# Designing a minibinder against an Algoriphagus DUF4168 protein

The target is a DUF4168 domain-containing protein from Algoriphagus.

Target sequence: MRKIWMFLFLFGGLNLAAFSQEAAVEEEVTEEDLKKFATVEVMTSEFVEKKTGELKDMILNNEVIEGGARYNEIKVAWGDAAKEAVIKLTDEERTAYKAIKDFQDSLQESVVEYKTELIKDDKVLGVATYNKVNGAIKEDPAMKEKLDQLVAEMKDKDDDGKIKSGE

Starting binder: DEFDELEKEFERILNSLEDFAKEYGMDDKDIAKVKNKLVKYIKERLKEVKGGDEKERKKAIRKIKQQLIILIDIFITQFMLIFLAKQ

Every structure and binding effect described here is a computed prediction, and nothing has been measured.

## Helix 3 and the target surface from V48 to K75

Round 1 makes the swap I70S in binder helix 3, and predicted recognition of the target is far poorer than in the starting design. The isoleucine rests against target I59, L60, G68 and Y71, a largely nonpolar patch. The serine variant has no reliably modelled pose, so its contacts are unknown, but a small polar side chain is probably a poor cover for that patch. The starting sequence remains the working design.

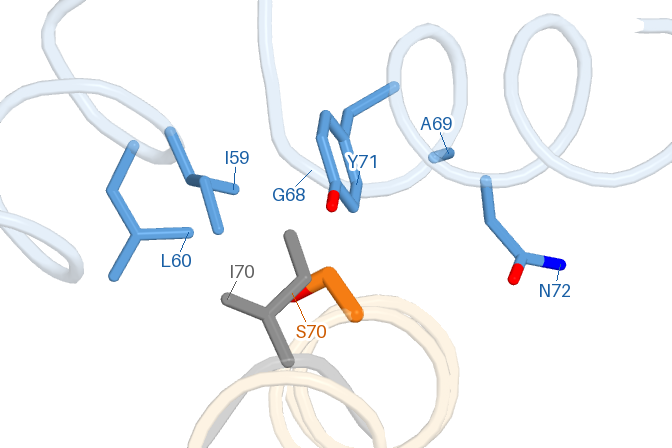
Binder swap I70S, with the old side chain in gray, the new one in orange, and target residues including I59, L60, G68 and Y71 in blue. Here and below, any dashes link polar atoms that lie close in one sampled model; some don't hold up in repeat predictions, and the text doesn't count them.

Round 2 tests Q78T, whose predicted binding trails that of the working design by a wide margin. Binder Q78 lies against target T52 and donates or accepts a hydrogen bond there. With threonine, the binder cannot be placed with confidence. Threonine can also form hydrogen bonds, but it may be too short to reach T52, and its branched shape is less suited to a helix. Q78 stays.

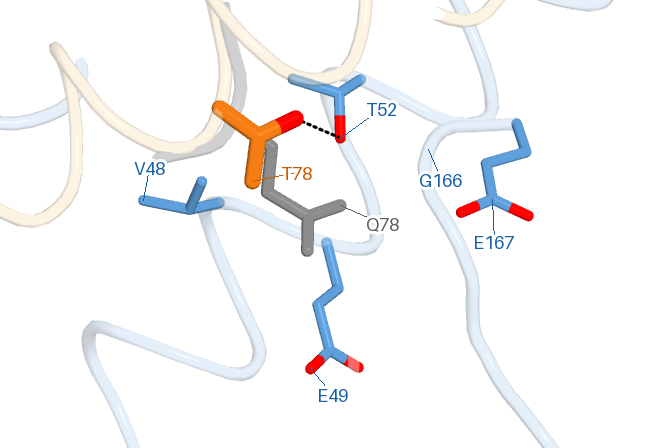
Binder swap Q78T beside target V48, E49 and T52.

When L71D is introduced in round 3, predicted binding is weakened. Binder L71 leans on target K56, and the aspartate forms a salt bridge with the same lysine. The binder also shifts, and its K37 loses contact with target I163. The new charge pair apparently does not repay the lost nonpolar contacts, so leucine is retained.

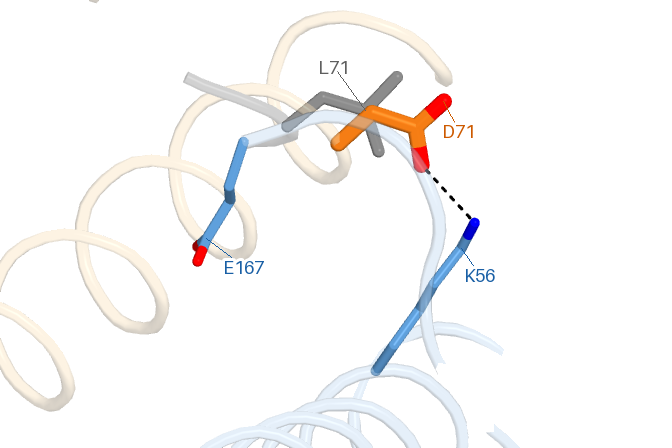
Binder swap L71D with target K56 and E167.

Round 4 brings in L81F, and the modelled grip on the target loosens sharply. Binder L81 nestles among target V48, L107, Q108 and V111, whereas the phenylalanine variant yields no dependable pose. Both side chains are hydrophobic, which suggests that size and shape matter here and that a rigid ring does not fit. The swap is dropped.

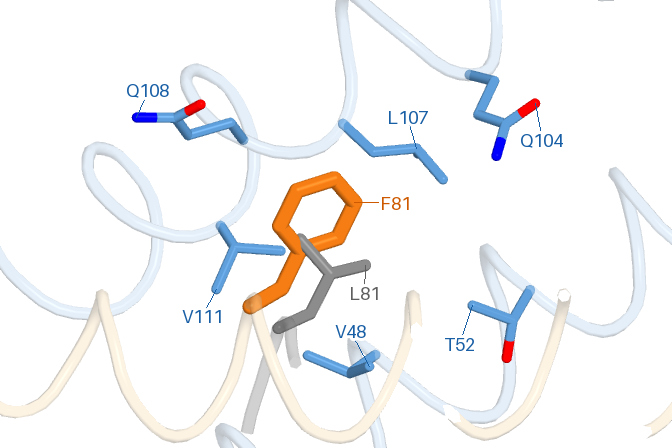
Binder swap L81F among target V48, L107, Q108 and V111.

For I70W in round 5, the prediction is much weaker binding than the working design. No trustworthy pose emerges to show what replaces the isoleucine's contacts with target I59, L60, G68 and Y71. Tryptophan may simply be too bulky. Taken with the serine result, this points to a site that prefers a medium-sized nonpolar side chain, and I70 is kept.

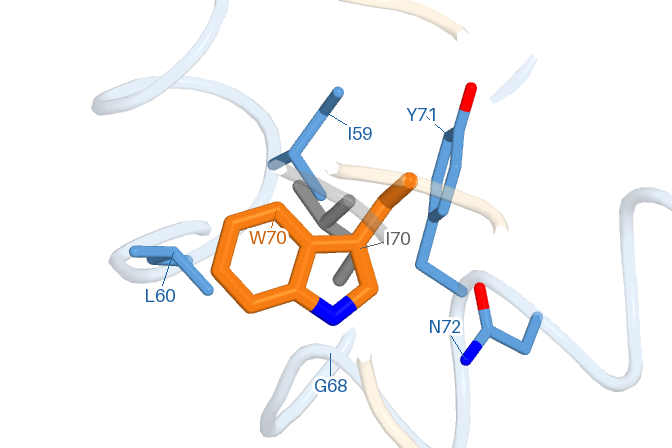
Binder swap I70W near target I59, L60, G68 and Y71.

In round 6, the I74E variant is predicted to recognize the target far less well than the working design. Binder I74 sits against target T52, L55 and K56, while the variant's placement is uncertain. Glutamate might seem a natural partner for K56, but partly burying a charge beside T52 and L55 probably costs more than such a pairing could return. Isoleucine stays.

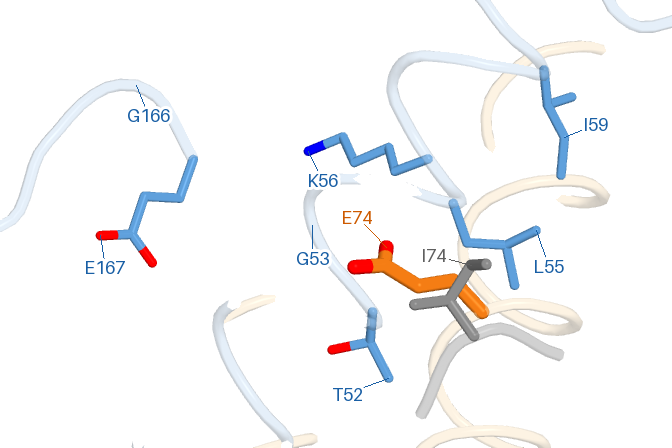
Binder swap I74E with target T52, L55 and K56.

## Helix 2 and the later turns of helix 3

Round 7 tries L38M in binder helix 2, and its predicted binding resembles that of the working design. Neither leucine nor methionine makes a lasting contact with the target. The pose moves and binder K29 gains a salt bridge to target D156, with no evident benefit. The swap is not carried forward.

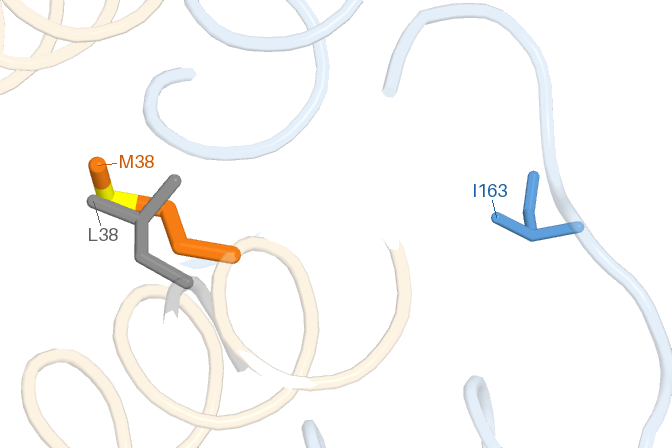
Binder swap L38M, shown with target I163.

When round 8 introduces T77L, predicted binding improves. Binder T77 forms a hydrogen bond with target Q104, and leucine trades that bond for packing against Q104 and W5. Elsewhere, binder I70 gains contact with target N72 and binder Q78 with target E49, while binder I74 lets go of target L55. Leucine offers more nonpolar surface and favors a helix more than threonine does, and either property could outweigh the lost bond. T77L joins the working design.

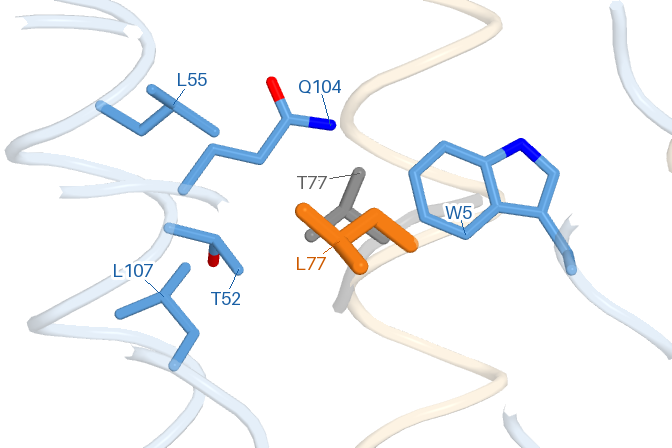
Binder swap T77L with target residues including W5 and Q104.

Round 9 combines L71F, A85I and K86Q, and the computed grip loosens. Binder F71 no longer holds the contact that leucine makes with target K56. Binder I85 keeps the backbone hydrogen bond to target K115 and adds packing against T44 and V111. Binder K86 only grazes target E41 and K115, and glutamine grazes E41 alone. Binder I74 also regains target L55. The loss at position 71 is a plausible cause, but the swaps cannot be judged separately, and none is kept.

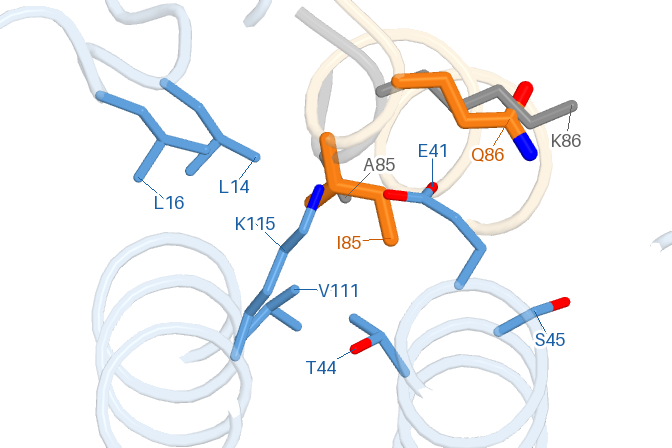
Binder swaps A85I and K86Q near target E41, T44, V111 and K115.

For I82K in round 10, the prediction is stronger binding than the working design. The isoleucine touches only target V48. Lysine preserves that contact, extends along target S45 and E49, and forms a salt bridge with E49. It seems well matched to a place where nonpolar surface meets an acidic residue, since its hydrocarbon stem can cover the first while its charged tip reaches the second. The working design now carries T77L and I82K.

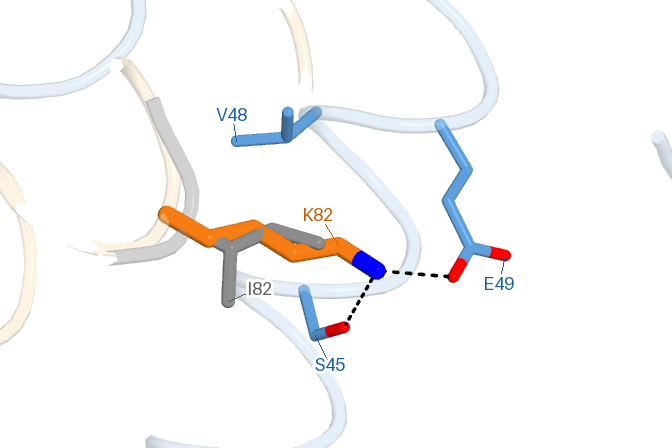
Binder swap I82K beside target S45, V48 and E49.

## The D156 edge and the helix 3 face

In round 11, the K29R variant is predicted to recognize the target about as well as the working design. Binder K29 only brushes target D156, whereas arginine lies against it and forms a salt bridge. As in round 7, a bridge to D156 brings no clear gain, perhaps because water competes for charges at the edge of an interface. K29 stays.

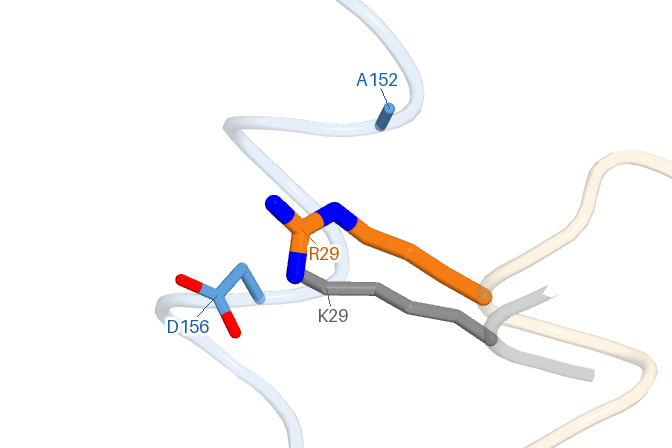
Binder swap K29R with target A152 and D156, the old binder overlaid on the new pose.

Round 12 makes L17F, K82S and Q87T together, and predicted binding falls behind that of the working design. Binder position 17 has no persistent target contact in either form, and position 87 loses its faint contacts with target N15, L16 and A17. Binder S82 gives up target S45 and the salt bridge to E49, and scarcely reaches V48. The pose shifts, with binder I74 again meeting target L55. Given round 10, losing K82 is the likeliest explanation, though this round does not isolate it. The working design is unchanged.

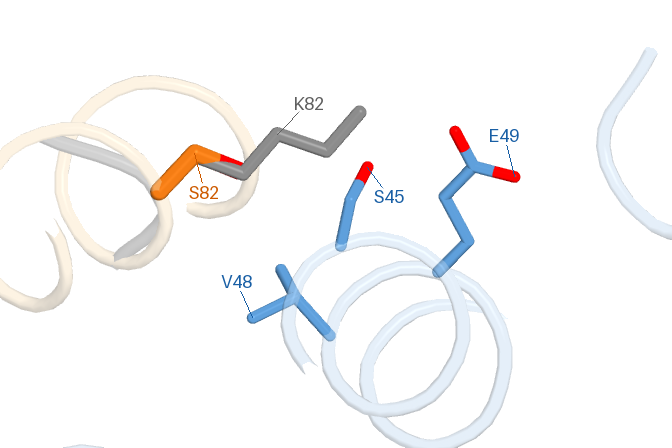
Binder swap K82S with target S45, V48 and E49.

When I70V goes into the working design in round 13, modelled binding is weakened. Valine still reaches target I59 and L60 but loses G68, Y71 and N72. The binder shifts, and its Q66 also parts from target G68. Valine is just one carbon smaller, so the full length of isoleucine appears necessary to span this patch. I70 is retained.

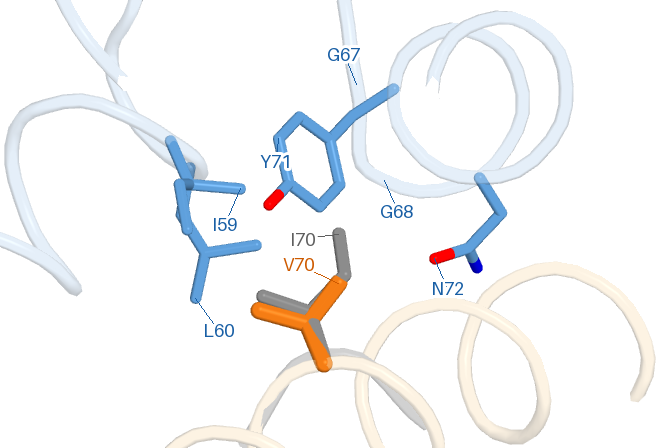
Binder swap I70V near target I59, L60, G68, Y71 and N72.

Round 14 combines F20L, L81I and K82W, and the predicted grip becomes far looser. In the working design, binder F20 has no stable target contact, L81 lies against target V48, L107 and Q108, and K82 pairs with target E49. The variant cannot be positioned reliably. Altered branching at 81 and a bulky, uncharged ring at 82 could each disturb the fit, and F20L could affect the binder's own fold, so the cause is unresolved. All three swaps are discarded.

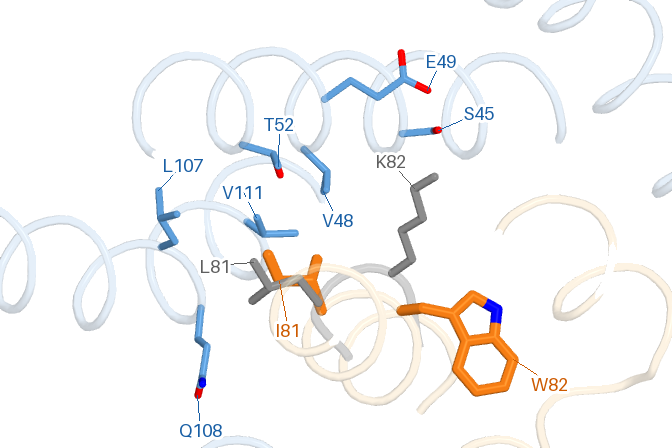
Binder swaps L81I and K82W with target residues including V48, E49, L107 and Q108.

## The margins of the interface

For F3L, E5R and K35R, made together in round 15, the prediction is improved binding. None of these binder positions holds a steady contact with the target before or after. The differences appear elsewhere: binder D27 gains a salt bridge to target K155, binder K29 settles against target D156, and binder D30 comes close to target E49, a potentially unfavorable meeting of like charges. The effect seems indirect, and the contacts do not show which swap is responsible. All three enter the working design.

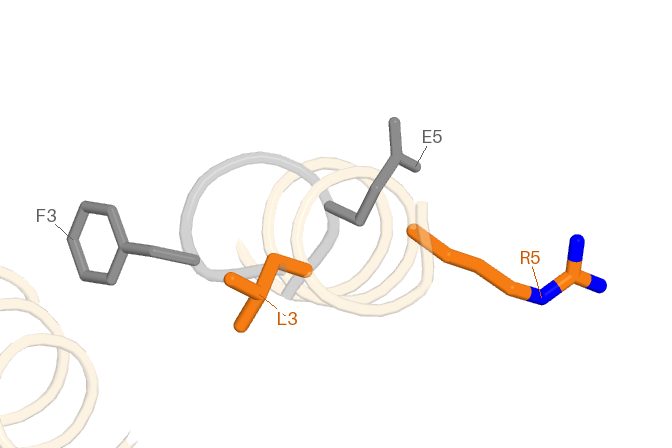
Binder swaps F3L and E5R, with the old binder overlaid on the new pose and no target residue near enough to draw.

In round 16, the K86P variant shows far poorer predicted recognition than the working design. Binder K86 only skims target E41 and K115, while proline presses against K115 and I119. The pose shifts, bringing binder L81 and L84 onto target V111 but placing binder K82 near the like-charged target K155. The D27, K29 and D30 contacts gained in round 15 disappear. Proline lacks the backbone NH that a helix uses for hydrogen bonding, so it may distort the end of helix 3 and reseat the binder. K86 stays.

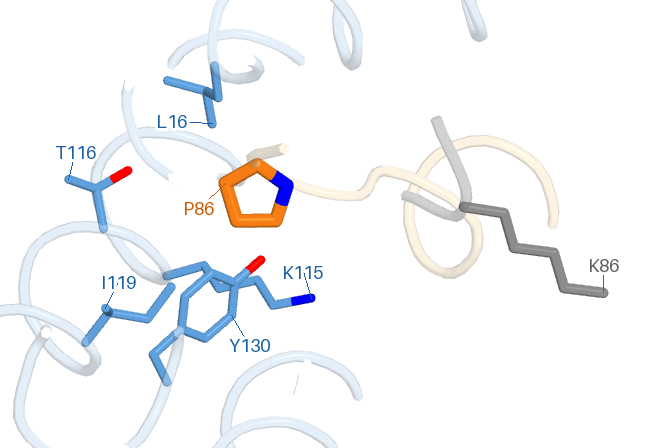
Binder swap K86P near target K115 and I119, the old binder overlaid on the new pose.

## The interface as a whole

The best design is the one from round 15. It carries F3L, E5R, K35R, T77L and I82K, and is predicted to bind far better than the start, with a confidently modelled interface.

Final binder: DELDRLEKEFERILNSLEDFAKEYGMDDKDIAKVRNKLVKYIKERLKEVKGGDEKERKKAIRKIKQQLIILIDIFILQFMLKFLAKQ

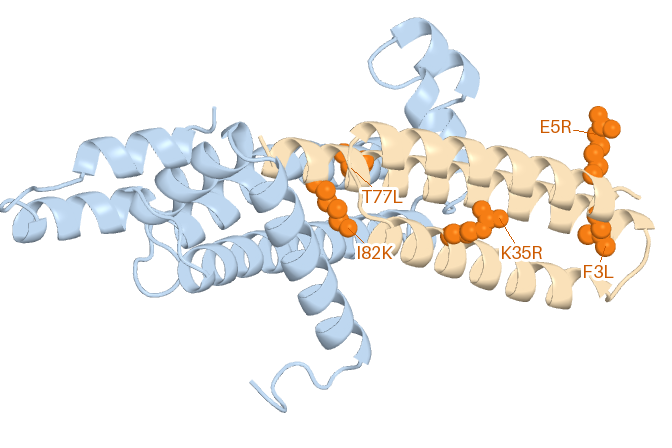
The final complex, with the target in pale blue, the binder in pale orange, and side chains that differ from the start as orange spheres.

The predictions favor a binder whose helix 3 presents closely fitted aliphatic side chains: I70 on target I59, L60 and Y71, L71 on target K56, I74 on target T52 and K56, L77 on target Q104, and L81 among target V48, L107 and Q108. Beside them, long polar residues are preferred, with Q78 hydrogen bonding to target T52 and K82 covering target V48 while pairing with E49.

Other modelled contacts have not been tested by single swaps. Binder Q66 and D73 bond to target N72 and K75 respectively, the backbone of binder A85 bonds to target K115, and binder D27, D30 and K33 form salt bridges at the margin. The distant swaps F3L, E5R and K35R are supported only as a set.

The predictions argue against smaller or much larger residues at binder position 70, acids at 71 or 74, a short branched residue at 78, an aromatic ring at 81 and proline at 86. They favor a new salt bridge most clearly where the side chain also preserves the packing beneath it, as lysine does at 82.